The starting design was a nanobody of 116 residues, set against acyl carrier protein and numbered here sequentially along each chain.

Target sequence: MDELKQIFSSVTGMKVEDINDNISRDNNDDVWDSFAHLMLISEIEDKLKIKFTMEEVEGIRNFKQLNDIAAKKRG

Starting nanobody: QVQLVESGGGLVRTGGSLRLSCAASGSISSSRAEKWYRQAPGLQREWIATILPYGRVYYASSVEGRFTGSRENEETVYLYLNNLEPEDTAVYYCEVLDLGRRRSYWGQGTQVTVSS

A model of the two together, with the target as the first chain:
Amino acid sequence: MDELKQIFSSVTGMKVEDINDNISRDNNDDVWDSFAHLMLISEIEDKLKIKFTMEEVEGIRNFKQLNDIAAKKRG
Amino acid sequence: QVQLVESGGGLVRTGGSLRLSCAASGSISSSRAEKWYRQAPGLQREWIATILPYGRVYYASSVEGRFTGSRENEETVYLYLNNLEPEDTAVYYCEVLDLGRRRSYWGQGTQVTVSS
């Protein structure tokens, strides 16, 4: 089970099985709003022990980008 | 009802330092973030720092290395302004983001004036 999807689910309330690369801040703006985004970044940095740059925080618009960037930093 | 008060502004000479504070009264969720902005006369409001729920801070390039943001308890956030220049003259604002309630609150601002 992808730990990133678990964190995403916990913050947004979306079920893990519904999380895929097409989930975006544009098509899920009720659960992935600007408040959720900040919480999500903070949770991911804390639990996965990675650090985003400001440019990455501002530029992440969808789950694919979030996952790709997080994977690159973990590994 | 949440009220924010910024304080700590004033007149300092170039090279000087100030500590701004942003104190919240009222109930805010434990999941919170804070942002600092400034606005000089005739200019648009400029974002300068964001403090994340677990305390990590992001800075605008214009202030990185000179300003330090810190949440030192649940009620008060600080912004340490070092090596101040005349271009730092502005009204400084704090925004507290209650992530649990999906609300933000603003203070009235505190004036910082840097003389040459």

All structures and effects described here came from computation, and none was measured. The nanobody's CDR2 lay along the target helix bearing Leu38, Met39, Ser42 and the acidic Glu43, Glu45 and Asp46, and reached across to the target's Phe52, Thr53, Met54 and Val57. Framework Trp47 also rested on that methionine, while CDR3 gathered around the target's Phe35. Each round altered the best design so far, termed the parent, and substitutions always refer to the binder.

The first round introduced Leu97Phe in CDR3, where the leucine had packed against the target's Phe35. In silico, this appeared to weaken binding. The new ring kept that contact and also reached the target's Leu38, so added contact did not ensure a better fit, perhaps because the site suited a smaller side chain.

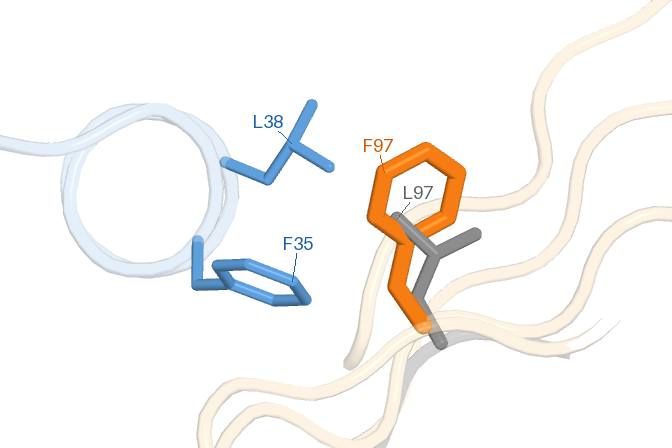
Leu97Phe beside target Phe35 and Leu38, with the old side chain in gray, the new one in orange and target residues in blue. In every panel, a dashed line is a polar contact in that particular model; the text follows the consensus of the predictions, so the two can differ.

Round two combined Tyr54Leu, Arg56Asn, Tyr59Asn and Arg102Glu. Tyr54 had hydrogen-bonded to the target's Ser42 and Glu43, Arg56 and Arg102 had formed salt bridges with its Glu45 and Asp33 respectively, and Tyr59 had no stable contact. The predicted effect on binding was strongly unfavorable, and no reliable pose emerged. Removing both arginines from an acidic surface was a plausible cause, although no substitution was isolated.

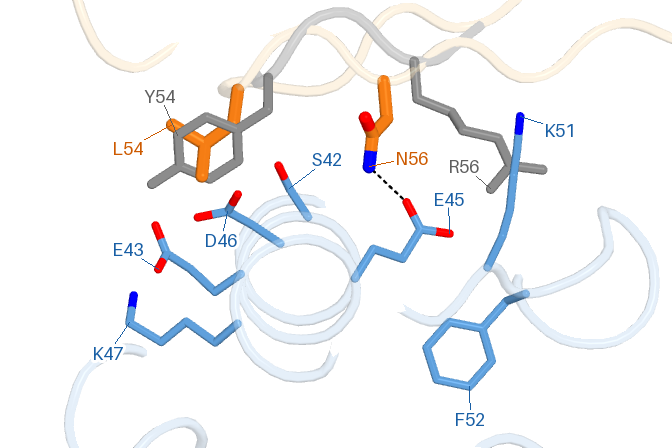
Tyr54Leu and Arg56Asn near target Ser42, Glu43, Glu45 and Asp46.

Round three made Ala33Val, Tyr54Lys, Leu99Glu and Arg102Gln. Ala33 in CDR1 had grazed the target's Leu38, and Leu99 had rested on its Phe35 and Met39; Tyr54 and Arg102 sat as before. The set was predicted to reduce affinity sharply, and the nanobody could not be placed with confidence. A carboxylate on a hydrophobic patch and the loss of a salt bridge may both have contributed.

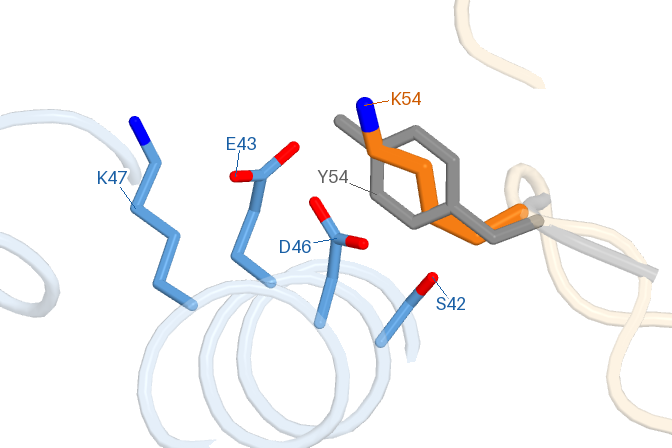
Tyr54Lys near target Ser42, Glu43, Asp46 and Lys47.

Round four brought Leu52Ile, Arg56Lys, Asp98Tyr and Arg103Gly. Leu52 had lain against the target's Leu38 and Ser42, Arg56 had bonded to its Glu45 and Phe52 backbone, and the two CDR3 residues had only brushed its Phe35. Modelled binding deteriorated. The pose shifted: Lys56 paired with the target's Glu45 and Asp46, while binder positions 52 to 54 lost their hold on its Ser42. The new contacts apparently did not repay that displacement.

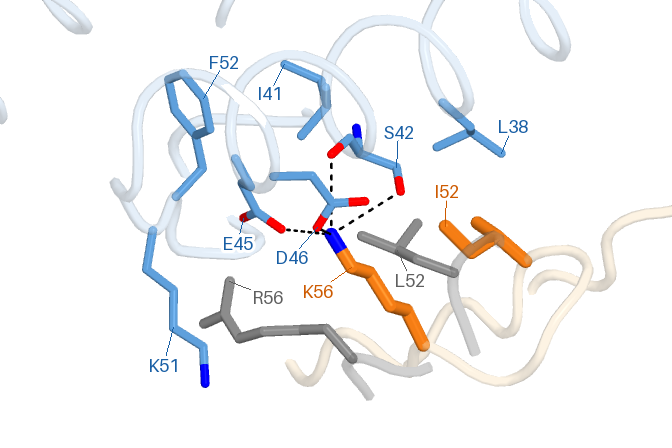
Arg56Lys and Leu52Ile with target Leu38, Ser42, Glu45, Asp46 and Phe52.

Round five paired Arg56Lys with Asp98Glu, exchanging the arginine that bridged the target's Glu45 and Phe52 and the aspartate at the margin of its Phe35. Although both charges were conserved, the computation suggested poorer binding. Lys56 kept the salt bridge but lost the backbone hydrogen bond and the packing on the target's Lys51. A guanidinium group can serve several partners at once, which may have mattered, though Glu98 could share the blame.

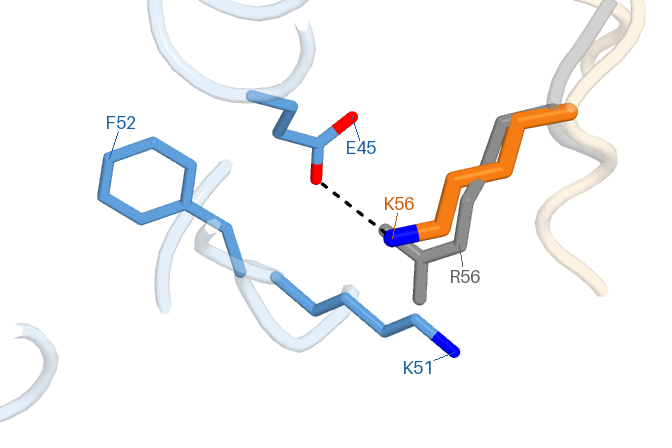
Arg56Lys beside target Glu45, Lys51 and Phe52.

Round six tested Tyr58Phe in CDR2. The tyrosine had hydrogen-bonded to the target's Glu45 and Phe52 backbone and packed on its Thr53, Met54 and Val57. The predicted effect was favorable, and the variant became the parent. Phenylalanine retained the packing without the hydrogen bonds. The hydroxyl may have cost more to desolvate than it returned, particularly as Arg56 already engaged the same partners.

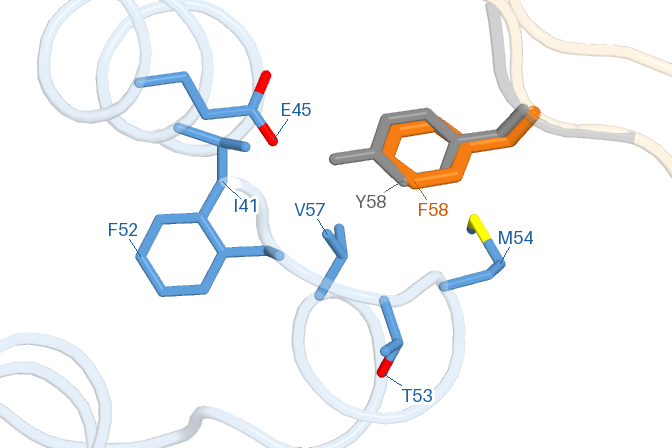
Tyr58Phe among target Glu45, Phe52, Thr53, Met54 and Val57.

Round seven made Tyr54Lys alone, replacing a ring that had lain over the target's Ser42, Glu43 and Asp46. It was predicted to enhance affinity and was carried forward. Lysine kept the backbone hydrogen bond to Ser42 and formed salt bridges with both acids, a charge match that probably explained the gain. Its presence in round three had thus revealed little about its own effect.

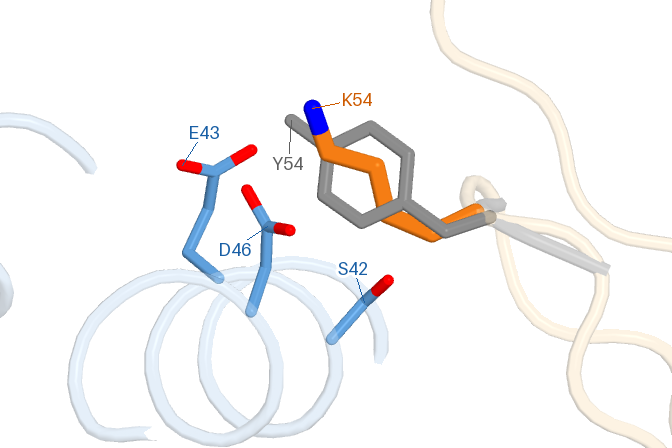
Tyr54Lys with target Ser42, Glu43 and Asp46.

In round eight, Pro53Thr replaced the CDR2 proline resting on the target's Met39 and Ser42. Relative to the parent, computed binding fell steeply. Threonine made no lasting contact, and the adjacent Lys54 lost its bonds to the target's Ser42 and Glu43. A polar, β-branched residue may have both packed poorly and disturbed the turn that presented the lysine.

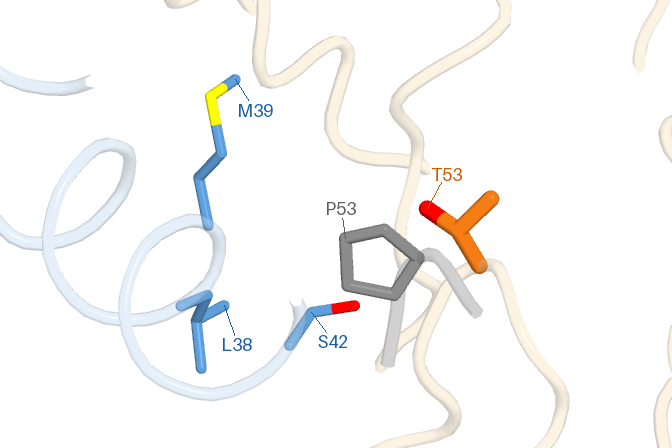
Pro53Thr near target Leu38, Met39 and Ser42.

Round nine combined Pro53Phe, at that same proline, with Lys54Arg, at the lysine bridging the target's Glu43 and Asp46. In silico the pair appeared to be an improvement, and it became the parent. Phe53 covered the target's Met39 and Ser42, while Arg54 kept both salt bridges and hydrogen-bonded to Ser42, despite approaching the target's like-charged Lys47. The binder's Ser31 and Leu99 also gained packing on the helix. Proline was evidently replaceable in this setting.

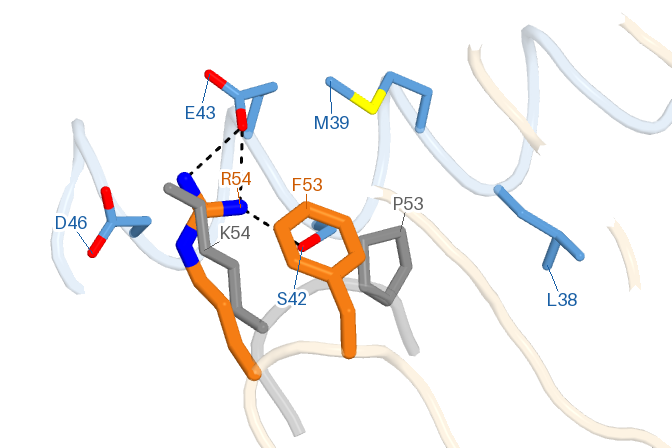
Lys54Arg and Pro53Phe with target Met39, Ser42, Glu43 and Asp46.

Round ten applied Arg54Lys to the arginine engaging the target's Ser42, Glu43 and Asp46, leaving Phe53 in place. The modelled effect on binding was unfavorable. The salt bridges survived but the hydrogen bond to Ser42 did not, suggesting that arginine was the better fit when phenylalanine was its neighbor.

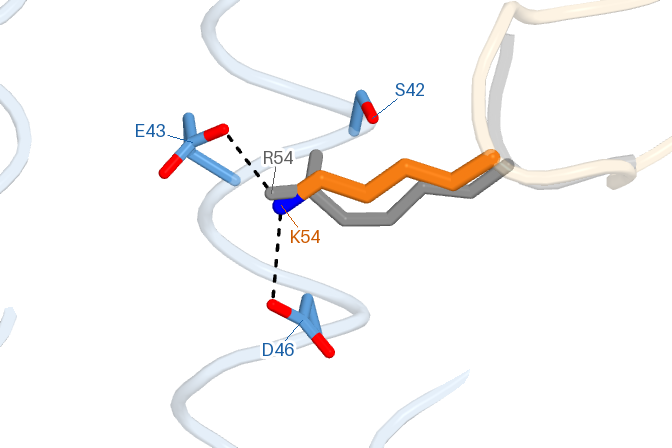
Arg54Lys beside target Ser42, Glu43 and Asp46.

Round eleven examined Asp98Asn, at a CDR3 position that scarcely met the target's Phe35. The substitution was predicted to lower affinity. Asparagine was equally peripheral, but the binder's Arg102 lost a hydrogen bond to the backbone of the target's Asp30. The aspartate may have acted indirectly, by organizing its own loop.

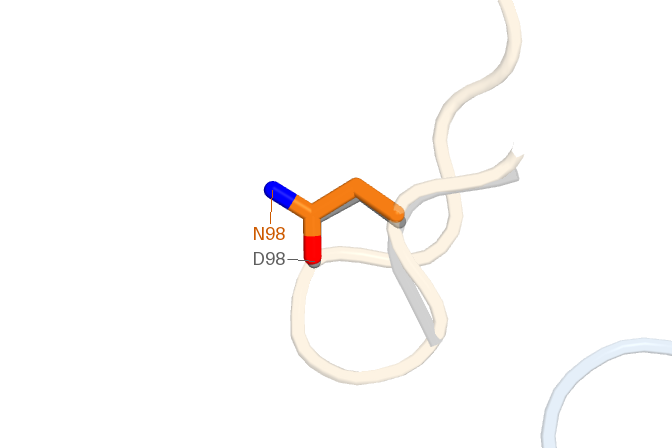
Asp98Asn, with no target residue close enough to be drawn.

Round twelve made Phe53His, Phe58Leu, Tyr59Leu and Ser104Ile. Phe53 had covered the target's Met39 and Ser42, Phe58 its Thr53, Met54 and Val57, and Ser104 its Phe35, while Tyr59 had skimmed its Met54. Predicted binding worsened markedly. His53 lost the Ser42 contact, Leu58 lost Thr53, and Arg54 no longer bonded to Ser42; Leu59 stayed marginal and Ile104 still met Phe35. Weaker CDR2 packing was a likely cause, but could not be traced to one substitution.

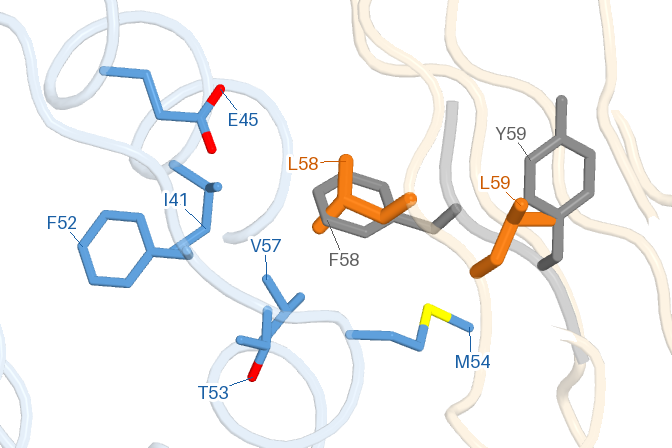
Phe58Leu and Tyr59Leu near target Thr53, Met54 and Val57.

Round thirteen joined Arg54Lys, at the residue bonded to the target's Ser42, Glu43 and Asp46, with Gly100Arg, at a CDR3 glycine without stable contact. In silico, binding looked essentially unchanged, and the parent was retained. Lys54 again lacked the Ser42 bond, but Arg100 packed on the target's Met39 and the binder's Phe58 reached its Ile41. Set beside round ten, this suggested that Arg100 offset the cost of the lysine.

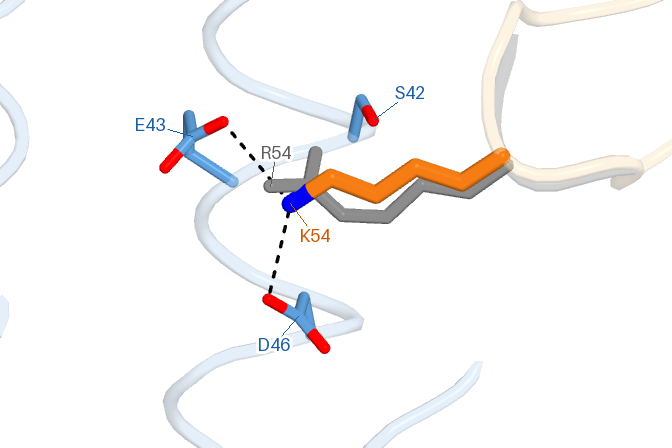
Arg54Lys with target Ser42, Glu43 and Asp46.

Round fourteen introduced Leu52Ser, Arg56Gln, Asp98Pro and Leu99Phe. Both leucines had packed on the target helix around Leu38, Arg56 had held the target's Glu45 and Phe52, and Asp98 had lain at the periphery. The computed effect was severely unfavorable, with no trustworthy pose. Lost hydrophobic contact, a lost salt bridge and a distorted CDR3 were all possible causes.

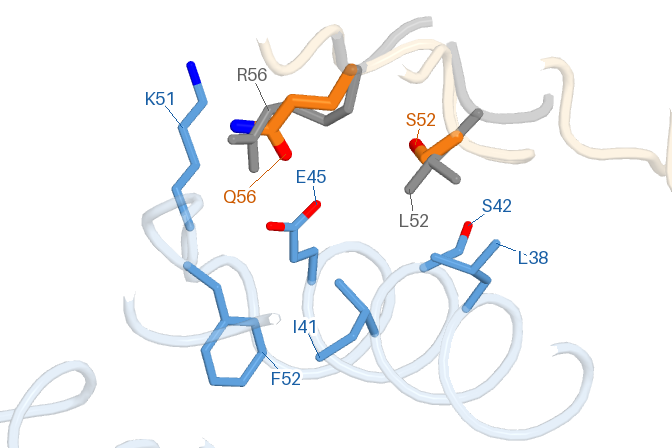
Arg56Gln and Leu52Ser, laid onto the parent's pose, near target Leu38, Ser42, Glu45 and Phe52.

Round fifteen combined Arg32Leu, Phe53Pro, Arg54Lys and Arg101Asn. Arg32 in CDR1 and Arg101 in CDR3 had no persistent target contact, whereas Phe53 and Arg54 had engaged the target's Met39, Ser42, Glu43 and Asp46. The set was predicted to raise affinity and became the parent. Pro53 only grazed Ser42, Lys54 kept both salt bridges, and Leu32 and Asn101 remained clear of the target. This design differed from that of round seven only at positions 32 and 101, so the advance over it lay with one or both, for reasons the contacts did not explain.

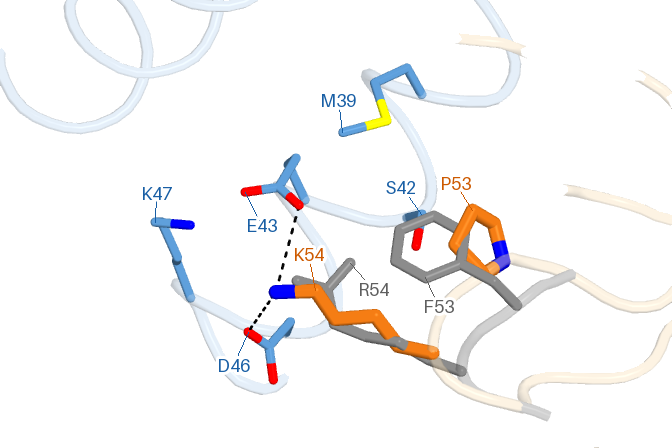
Arg54Lys and Phe53Pro with target Met39, Ser42, Glu43, Asp46 and Lys47.

Round sixteen tested Asp98Val, again at the aspartate bordering the target's Phe35. Modelled binding declined. Valine remained marginal, and the binder's Arg102 even gained packing on the target's Asp33. The contacts offered no explanation, although the result agreed with a role for aspartate within the loop.

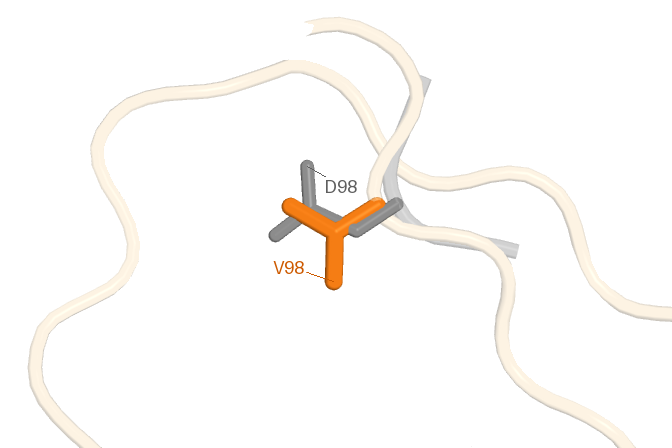
Asp98Val, with no target residue near enough to be shown.

In round seventeen, Arg103Gly removed a CDR3 side chain that had only brushed the target's Phe35. The computation indicated no appreciable change in binding, and the parent stood. Glycine stayed at the edge of the interface while Arg102 packed on the target's Asp33, implying that the side chain at 103 contributed little.

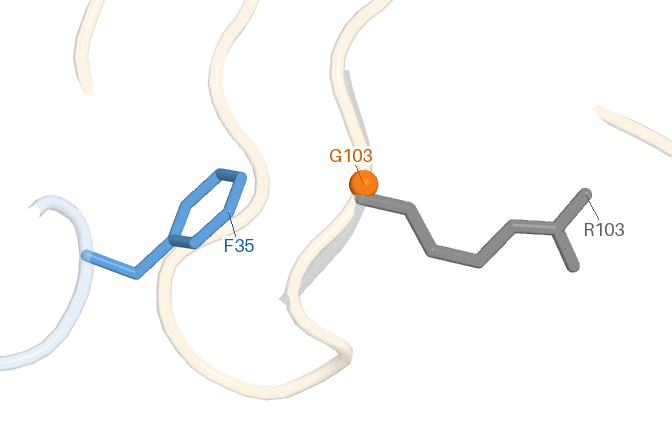
Arg103Gly near target Phe35.

Round eighteen made Leu99Tyr, where the leucine had nestled among the target's Phe35, Leu38 and Met39. The predicted effect on binding was strongly unfavorable. Tyrosine reached the target's Ala36 and hydrogen-bonded to its Val11 backbone, but lost Leu38. The longer, more polar ring probably fitted this hydrophobic patch poorly.

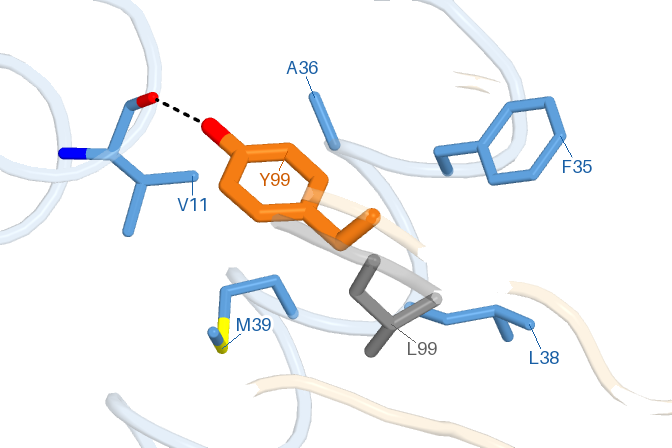
Leu99Tyr with target Val11, Phe35, Ala36, Leu38 and Met39.

The best design overall was that of round fifteen, which carried Arg32Leu, Tyr54Lys, Tyr58Phe and Arg101Asn. Its interface was modelled with confidence, and it was predicted to bind far better than the starting nanobody.

Final nanobody: QVQLVESGGGLVRTGGSLRLSCAASGSISSSLAEKWYRQAPGLQREWIATILPKGRVFYASSVEGRFTGSRENEETVYLYLNNLEPEDTAVYYCEVLDLGNRRSYWGQGTQVTVSS

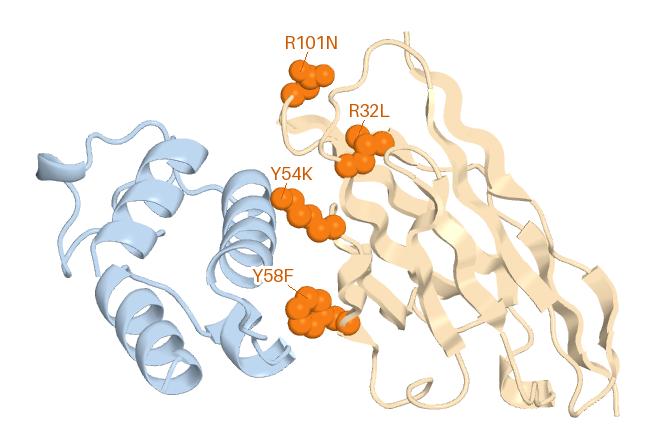
The final complex, with the target in pale blue, the binder in pale orange and side chains differing from the start as orange spheres.

Taken together, the predictions favored a binder that matched the target's acids with positive charge and covered the neighboring hydrophobic patches. Position 54 suited lysine or arginine, facing the target's Glu43 and Asp46, with the preference depending on context. Arg56 against the target's Glu45 and Phe52 backbone, and Arg102 against its Asp33, persisted in every parent, although neither was substituted alone. Phenylalanine was preferred to tyrosine at 58, beside Trp47 on the patch around the target's Met54. Leucines at 52, 97 and 99 covered the target's Phe35, Leu38 and Met39, and position 53 accepted proline or phenylalanine. The predictions argued against aromatic rings at 97 or 99, threonine at 53, replacement of Asp98, and sets of substitutions that stripped salt bridges and hydrophobic packing together.